The target is thioredoxin from Erwiniaceae.

Target sequence: MADFKTLFGYSVDYAEFVSQGSAEEIAALRRDQDKTQQADFLSPELEAQIAALKGRFTLLVAAEMWCPDCQRNLPAIRALTQRYPDAQLGILNRAQADAPFKDAFGVERVKIPFVAVLDEEFAPLGSFIERPQSVVTGGDEALQSYKRGERLAETVGEIVGIMRQNA

Starting nanobody, numbered sequentially along the chain: DVQLVESGGGLVQAGGSLRLSCAASGFPIDSSMSYWGRQAPGKGREWVSGITRGLGNTYYADSVKGRFTISRDNAKNTLYLQMNNLKPEDTALYYCARLTPGYGSRLYWGQGTQVTVSS

Here is the predicted structure of the unmutated complex.
């Protein structure tokens, strides 16, 4: 899959992505990053699932530091790749991802963060888009708890689910 | 209910040809990206070829480029893989897969069809 491999070549790592934000955007991201660094961030079950992962993956993410959903979810994605280094992370801005992500994933808009989960050959295996499924299908309480940073482990669980299904 | 059913596998001599079919139900075959993959005995799953939604850009693994052609027939809701100049190393269980569009994309695949290439 030449298009995604080439796009990954343009991507930046987590530290460079964060450095592109304003002071306020970095501070907002760090508040959610702190939550992902707590000892009980992931359940014992999810920790075991990550430890049992096999295979090499690329997480190619469309994101912008100005986006609150990116500020919340990028730290969670980083926490996953720190636990499983065979899942490499690359971050693109929305403009870079627009046409190829629409084409591959059959979406009309690239809502961010858009996580393309790719295999070792850069073939798409699945995606996580914007917010955890519980928030997308839930009511106002689900949305408010998400905005408080209380559902970031679900982001990890959904991405791990894609990786496990395709390991 | 998403379902993918592969057919057209079999035994063929090296240098021969086969055409695989993947009948899709529960979704339009051109609504999202579709793939062919294969798994040889004792090996991991390998991506073979993909075709994107709509107009359908095509992609091929280096090991099959120039020999295999992916296509689809939207009226029959069916994906195809034309395999030419087959080699013993092409021996594998071949399966088709669909990457669901939109929110929370997931890969769904069929049970596969066996291709055996004798030397």
């Amino acid at each position: 899959m030449a298009d995604f491999k080439t796009l990954f070549g343009y991507s930046v790592d987590y530290a460079e992505f964060v450095s592109q934000g304003s002071a306020e955007e970095i501070a907002a991201l760090r508040r959610d990053q702190d939550k992902t660094q707590q000892a009980d961030f992931l359940s014992p079950e999810l920790e075991a699932q990550i430890a049992a992962l096999k295979g090499r993956f690329t997480l190619l993410v469309a994101a912008e530091m100005w986006c609150p959903d990116c500020q919340r979810n990028l730290p969670a994605i980083r926490a996953l790749t720190q636990r499983y280094p065979d899942a490499q992370l690359g971050i693109l801005n929305r403009a870079q991802a627009d046409a190829p992500f629409k084409d591959a994933f059959g979406v009309e808009r690239v809502k961010i963060p858009f996580v393309a989960v790719l295999d070792e050959e850069f073939a798409p295996l699945g995606s996580f888009i914007e917010r955890p499924q519980s928030v997308v299908t839930g009511g106002d309480e689900a949305l408010q708890s998400y905005k408080r940073g209380e559902r970031l482990a679900e982001t990890v669980g959904e991405i791990v689910g894609i990786m496990r299904q395709n390991a | 209910d998403v379902q993918l059913v592969e057919s057209g596998g079999g035994l063929v001599q090296a240098g021969g040809s086969l055409r695989l079919s993947c009948a899709a139900s529960g979704f339009p075959i051109d609504s999202s990206m579709s793939y062919w993959g294969r798994q040889a005995p004792g090996k991991g799953r390998e991506w073979v070829s993909g075709i994107t939604r709509g107009l359908g850009n095509t992609y091929y693994a280096d090991s099959v480029k120039g020999r295999f052609t992916i296509s689809r027939d939207n009226a029959k809701n069916t994906l195809y893989l034309q395999m030419n100049n087959l080699k013993p190393e092409d021996t594998a269980l071949y399966y088709c897969a669909r990457l669901t569009p939109g929110y929370g994309s997931r890969l769904y695949w069929g049970q596969g069809t066996q291709v055996t290439v004798s030397s």

All structures and binding outcomes here are computer predictions, not measurements.

Q: Binder T100 only grazes target F105, while binder L107 rests on target L125 and hydrogen-bonds through its backbone to L125 and Q165. What do T100W and L107M, both in CDR3, do?

A: The modelled interaction gets weaker, and the starting design remains the parent sequence. No reliable binding pose emerges, so contacts cannot tell us which mutation is responsible.

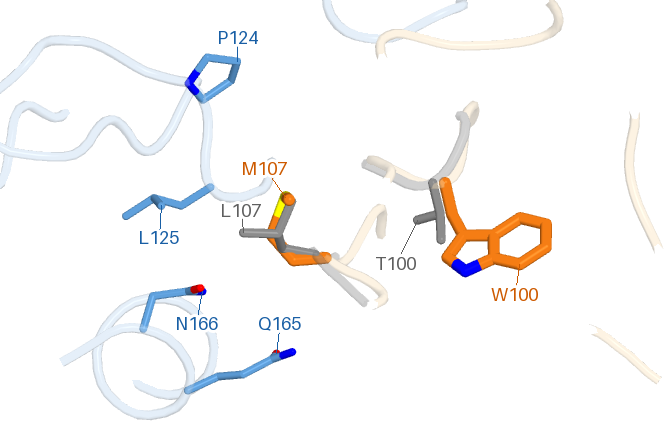
L107M and T100W near target L125 and Q165, with old side chains gray, new ones orange and target residues blue. Each close-up shows one of several predicted models, with close polar atoms joined by dashes; the text counts only contacts that most of the models share.

Q: Binder L99, in CDR3, sits against target F105, P124 and L125. What if L99S is paired with L107Y, replacing another leucine that touches target L125?

A: The pair underperforms in silico and is dropped. The binder cannot be placed with confidence. A small, polar serine may cover this hydrophobic patch poorly, though the tyrosine could also contribute.

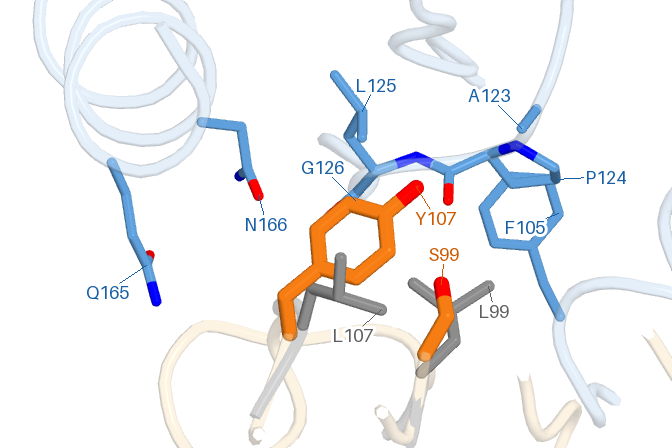
L99S and L107Y, laid onto the parent's pose, near target F105, P124 and L125.

Q: In CDR2, R53 hydrogen-bonds to the backbone of target K102 and touches G106. In CDR3, S105 lies against target F105, G126 and S127, pairing backbones with S127. How do R53W and S105N fare?

A: The predicted effect is negative, and neither is kept. Without a dependable pose, the cause stays open.

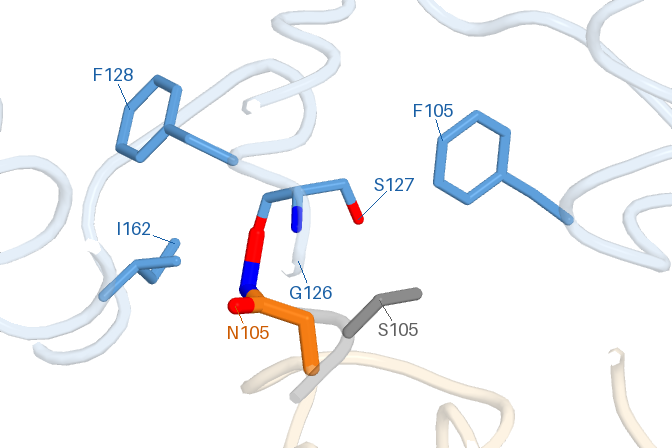
S105N near target F105, G126 and S127.

Q: S34 in CDR1 has no steady target contact. Y103 in CDR3 hydrogen-bonds to the backbone of target R131 and touches Q133 and V136. What comes of S34T with Y103R?

A: This is a better predicted binder, and it becomes the parent sequence. Binder R103 hydrogen-bonds to the backbone of target I129 and lies against I129 and V136. Binder T34 still lacks a steady contact, so the long, hydrogen-donating arginine is the likelier cause, although the two are not tested apart.

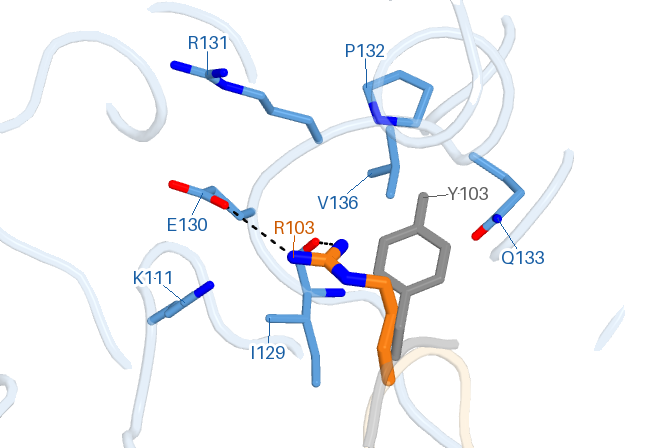
Y103R near target I129, R131, Q133 and V136.

Q: Neither G54 nor L55, in CDR2, touches the target consistently. Do G54S and L55E make a difference?

A: The modelled interaction gets stronger, and both join the parent sequence. Binder S54 hydrogen-bonds to target D103 through its backbone and hydroxyl, while binder E55 finds no steady partner. The binder's backbone also gains bonds from R53 to target D103 and from M33 to target A104. Surrounding the aspartate with hydrogen-bond donors plausibly explains the gain.

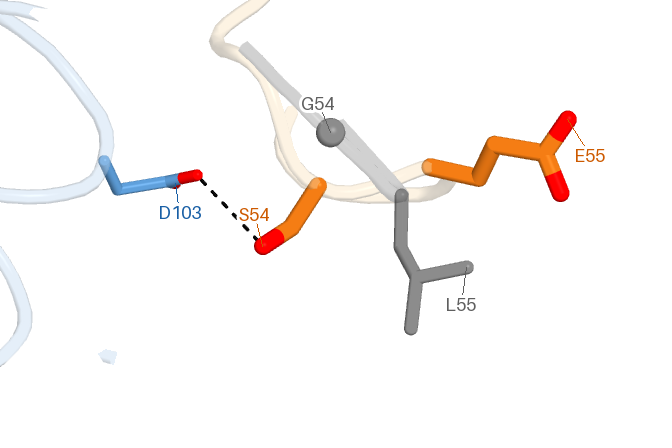
G54S and L55E beside target D103, with the old binder laid onto the new pose.

Q: Binder R53 now hydrogen-bonds to target K102, D103 and V107 and forms a salt bridge with E108. G104, in CDR3, just brushes target S127. What happens with R53H and G104H?

A: The variant is inferior by the score and is set aside. Binder H104 gains hydrogen bonds to target Q133 and E158, but binder H53 merely rests on target D103 and G106, and CDR3 loses contacts with target F105 and G106. Histidine probably lacks the reach and charge to replace the arginine.

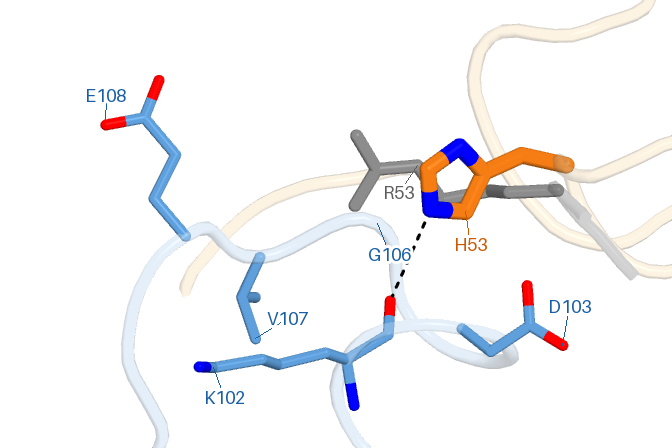
R53H near target K102, D103, G106 and E108.

Q: In this parent, CDR1's Y35 lightly touches target A123, P124 and L125, and CDR3's R106 leans on target I162. What is the effect of Y35F and R106K?

A: The result is a far poorer predicted binder, so the parent stands. Binder F35 touches target M1 and P124, while binder K106 leaves target I162 and only skims L125, G126 and Q165. Binder R53 loses its salt bridge, and binder L99 its contact with target L125. Even conservative mutations may unsettle distant parts of an interface.

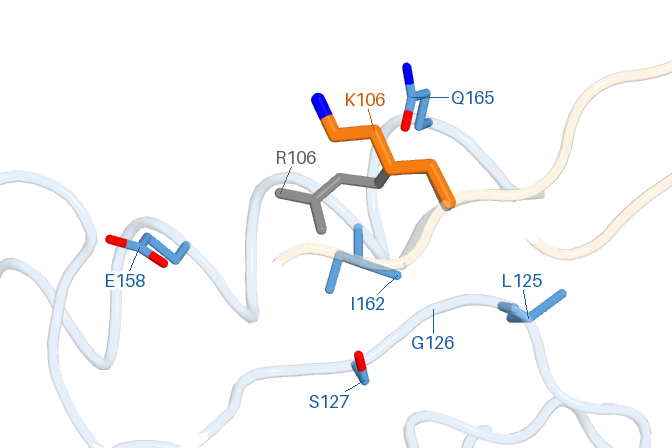
R106K near target L125, G126, I162 and Q165.

Q: Binder R53 and S54 both hydrogen-bond to target D103, and the arginine also pairs with target E108. What about R53D with S54N?

A: The predicted effect is strongly negative, and both are discarded. No trustworthy pose is found. Charge repulsion is a reasonable guess, since an aspartate would face acidic target D103 and E108.

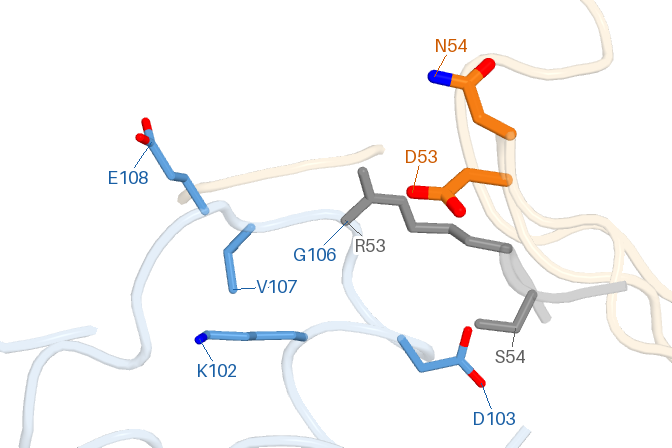
R53D and S54N near target D103 and E108.

Q: Binder R53 reaches target K102, D103, V107 and E108, and binder L107 bonds through its backbone to target L125 and Q165. How does R53W do alongside L107I?

A: It underperforms in silico, leaving the parent unchanged. Binder W53 still bonds to the backbone of target K102 and D103 but loses V107 and E108. Binder I107 touches target L125 without the earlier hydrogen bonds, and the binder's framework E46 comes close to the like-charged target E121. Any of these could contribute.

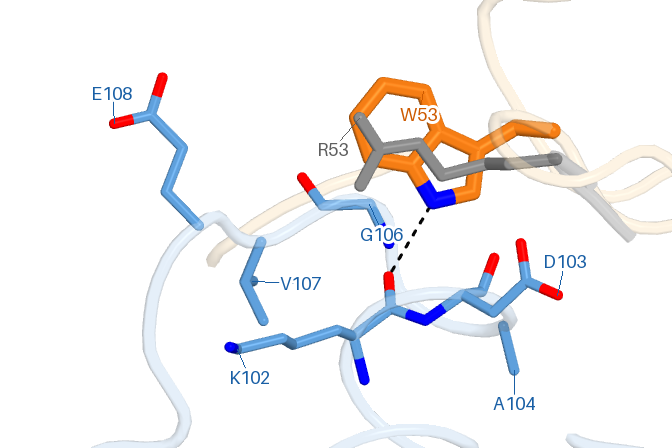
R53W near target K102, D103, V107 and E108.

Q: Binder E55 has no steady partner. Binder R103 contacts target I129 and V136 and forms a salt bridge with E130, though it sits near the positive K111. What follows from E55L and R103K?

A: The modelled interaction gets much weaker, and the pair is dropped. Binder L55 hardly reaches target D103. Binder K103 stays against target I129 and V136 but loses the hydrogen bond and salt bridge, and CDR1 and CDR2 shed bonds too. Lysine keeps the charge, so arginine's broad hydrogen-bonding head may be what is missing.

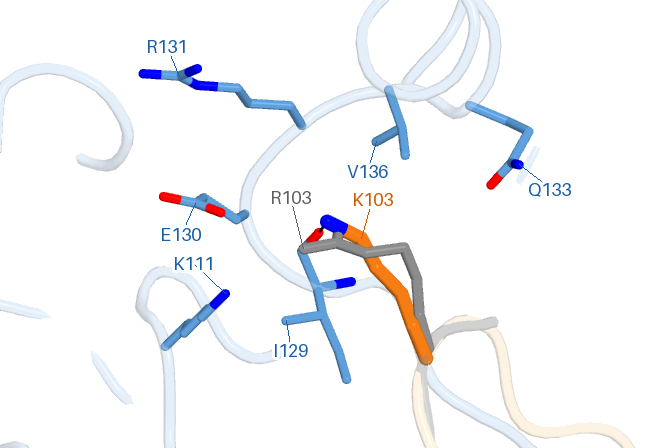
R103K near target K111, I129, E130 and V136.

Q: T52, in CDR2, hydrogen-bonds to target D103 and touches A104, beside binder R53 with its bonds to target K102, D103, V107 and E108. Where do T52Y and R53T lead?

A: They give a poorer predicted binder and are not kept. Binder Y52 adds contact with target F4 but gives up the hydrogen bond. Binder T53 bonds only to target D103, suggesting that a short side chain cannot span the stretch that arginine covers.

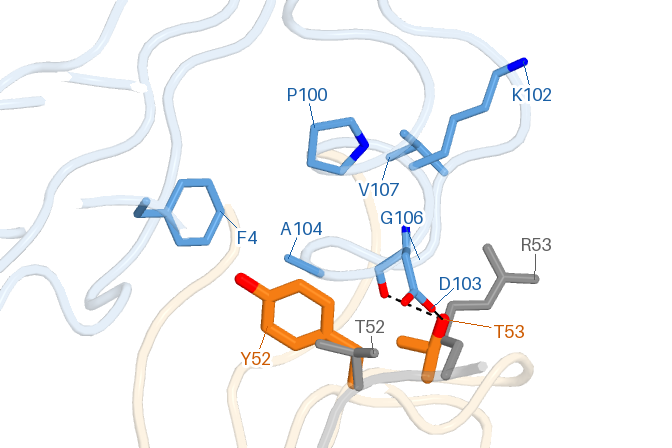
T52Y and R53T near target F4, K102, D103 and A104.

Q: Binder S54 offers its hydroxyl to target D103, while binder E55 makes no lasting contact. What if S54E and E55G move the negative charge along by one position?

A: This version is inferior by the score, and the parent stays. Binder E54 keeps the backbone bond but puts a carboxylate beside target D103, which probably repels it. The salt bridge from binder R53 to target E108 also disappears.

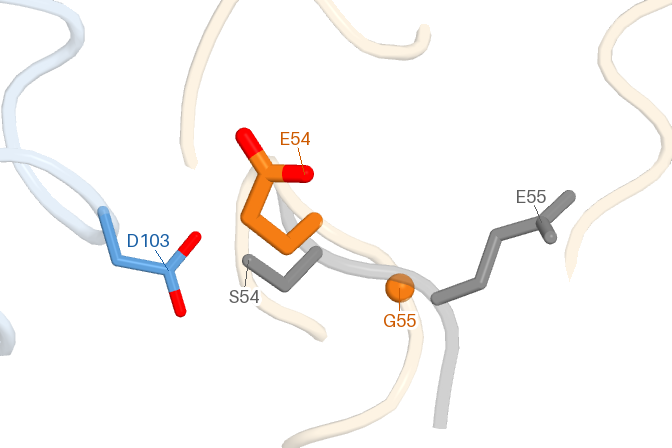
S54E and E55G beside target D103.

Q: Binder T52 bonds to target D103 and touches A104, and binder L107 bonds to target L125 and Q165. How does the design respond to T52F and L107F?

A: It outperforms the parent in silico and takes its place. The pose shifts: binder F52 nestles against target F4, D103, A104 and P124, and binder Y59 gains a hydrogen bond to target E121 and contact with A123. Binder F107 only grazes target L125 and N166, and binder M33 leaves target A104. An aromatic ring at 52 seems to suit this largely nonpolar patch, which would point to R53T in the T52Y round, but neither phenylalanine is tested alone.

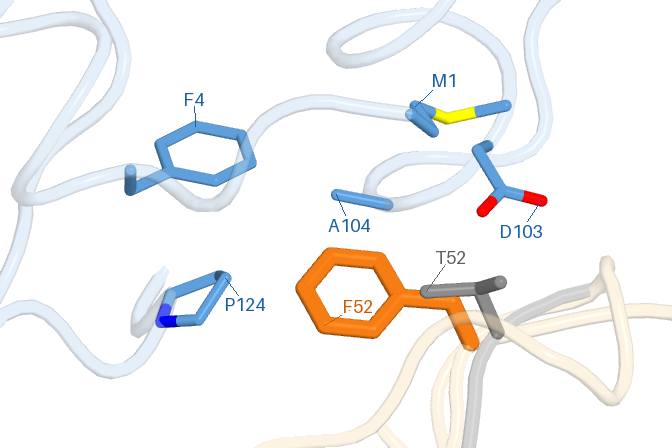
T52F near target F4, D103, A104 and P124.

Q: In the shifted pose, the backbone of CDR3's G102 bonds to target F105 and S127. Binder R103 hydrogen-bonds to target I129, R131 and Q133 and forms a salt bridge with E158. What do G102A and R103W bring?

A: The variant is far inferior by the score and is discarded. It has no reliable pose. Tryptophan cannot supply the salt bridge, and alanine's methyl group might crowd a close backbone contact.

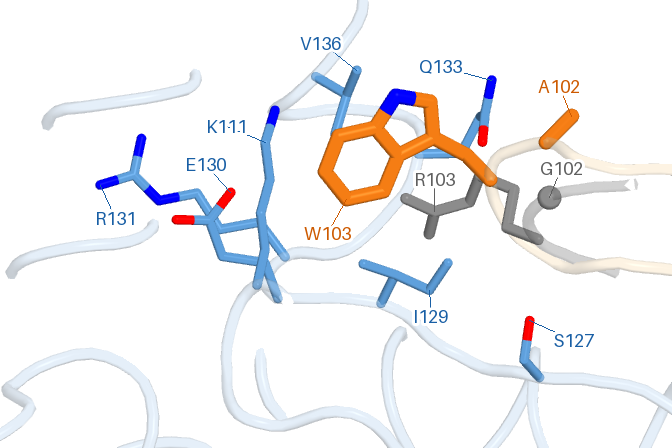
G102A and R103W near target S127, I129, R131 and Q133.

Q: Binder G104 now pairs backbones with target S127, next to binder R103 and its salt bridge to target E158. How do R103K and G104Y turn out?

A: They make a much poorer predicted binder, and neither carries forward. The placement is too uncertain to read contacts. Lysine may again fall short of arginine's bonding, or tyrosine may not fit where glycine meets the target strand.

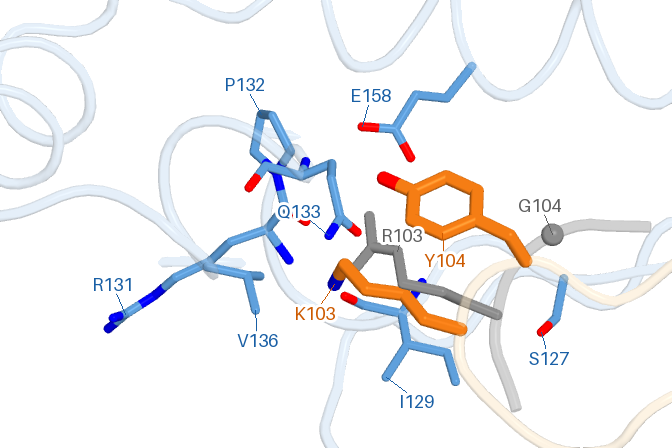
R103K and G104Y, laid onto the parent's pose, near target S127, Q133 and E158.

Q: Binder S54 still bonds to target D103, and binder F107 skims target L125 and N166. What happens when S54E accompanies the reversion F107L?

A: The modelled interaction gets far weaker, so the parent is retained. Binder L107 recovers its bonds to target L125 and Q165, but binder E54 again sets like charges together at target D103. Binder F52 loses target P124, and binder Y59 loses target E121. Repulsion and a partial undoing of the shifted pose could both be involved.

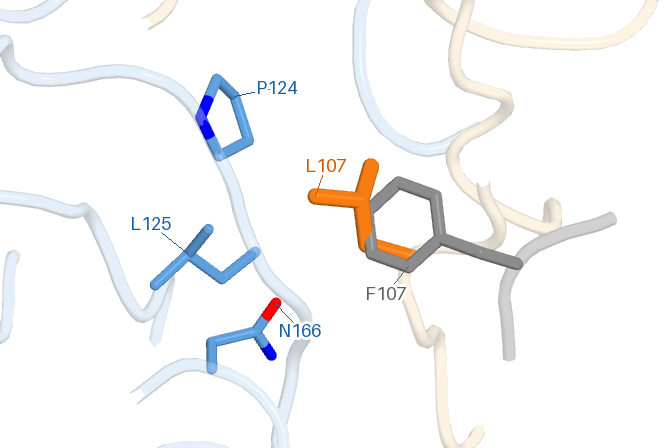
F107L near target P124, L125 and N166.

Q: Binder S105 now hydrogen-bonds to target N166 and the backbone of L125, and touches I162. Binder R103 holds target I129, R131, Q133 and E158. What do R103Q and S105G do?

A: The pair underperforms by a wide margin in silico and is dropped. No convincing pose forms, perhaps because both arginine's charge and serine's hydroxyl are gone.

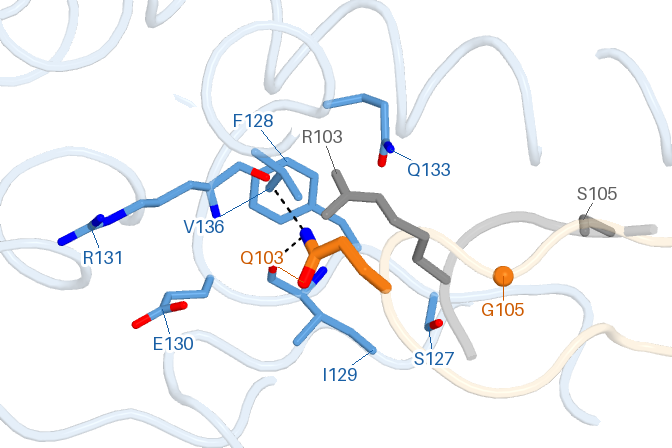
R103Q and S105G near target S127, I129, R131 and Q133.

Q: Binder Y35 now lies against target A123 and P124, hydrogen-bonding to the proline's backbone, while binder G104 pairs with target S127. What results from Y35M and G104T?

A: The predicted effect is sharply negative, and the parent stands. With no dependable pose, we can only infer that methionine misses tyrosine's ring and hydroxyl, or that branched threonine hinders the backbone pairing.

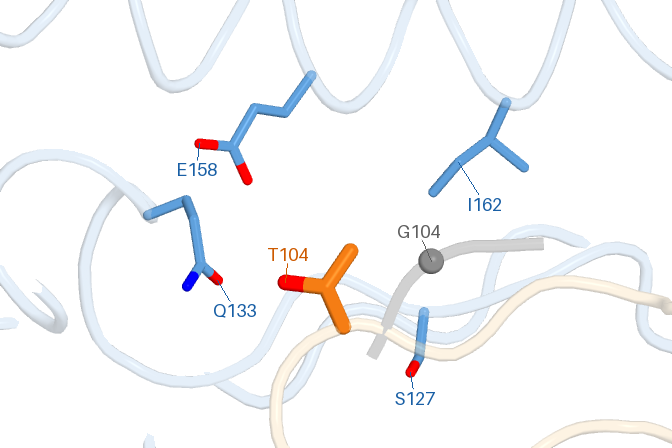
G104T near target S127, Q133, E158 and I162.

The best design overall carries S34T, T52F, G54S, L55E, Y103R and L107F. It is a far better predicted binder than the start, with a confidently modelled interface.

Final sequence: DVQLVESGGGLVQAGGSLRLSCAASGFPIDSSMTYWGRQAPGKGREWVSGIFRSEGNTYYADSVKGRFTISRDNAKNTLYLQMNNLKPEDTALYYCARLTPGRGSRFYWGQGTQVTVSS

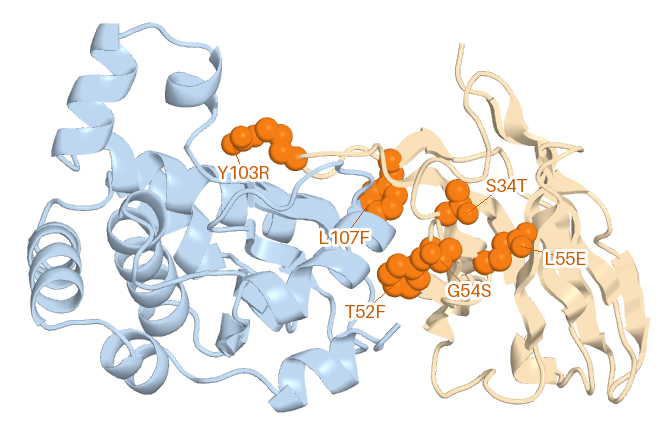
The final complex, with the target pale blue, the binder pale orange and the side chains that differ from the start as orange spheres.

So what does this target want from a binder? Every round changes two residues, so preferences at single positions are inferences. In CDR2, the predictions favor hydrogen-bond donors around target D103: a long, positive arginine at 53 and a small serine at 54, supported by binder N57. Beside them, they favor phenylalanine at 52, against target F4, A104 and P124. That arrives together with binder F107, whose light contacts leave its role unclear.

Across the middle, the favored design keeps binder M33, Y35 and L99 on the nonpolar surface formed by target F105, A123, P124 and L125, with binder Y35 and Y59 adding hydrogen bonds. In CDR3, the predictions favor arginine at 103, reaching target E158 and the backbone of I129 and R131. Glycines at binder 102 and 104 appear to let the loop bond closely to target F105 and S127, and binder S105 supplies a small polar side chain.

The predictions argue against acidic residues at binder 53 or 54, replacing the arginine at 53, 103 or 106, adding side chains at 102 or 104, and giving up binder Y35, L99 or S105.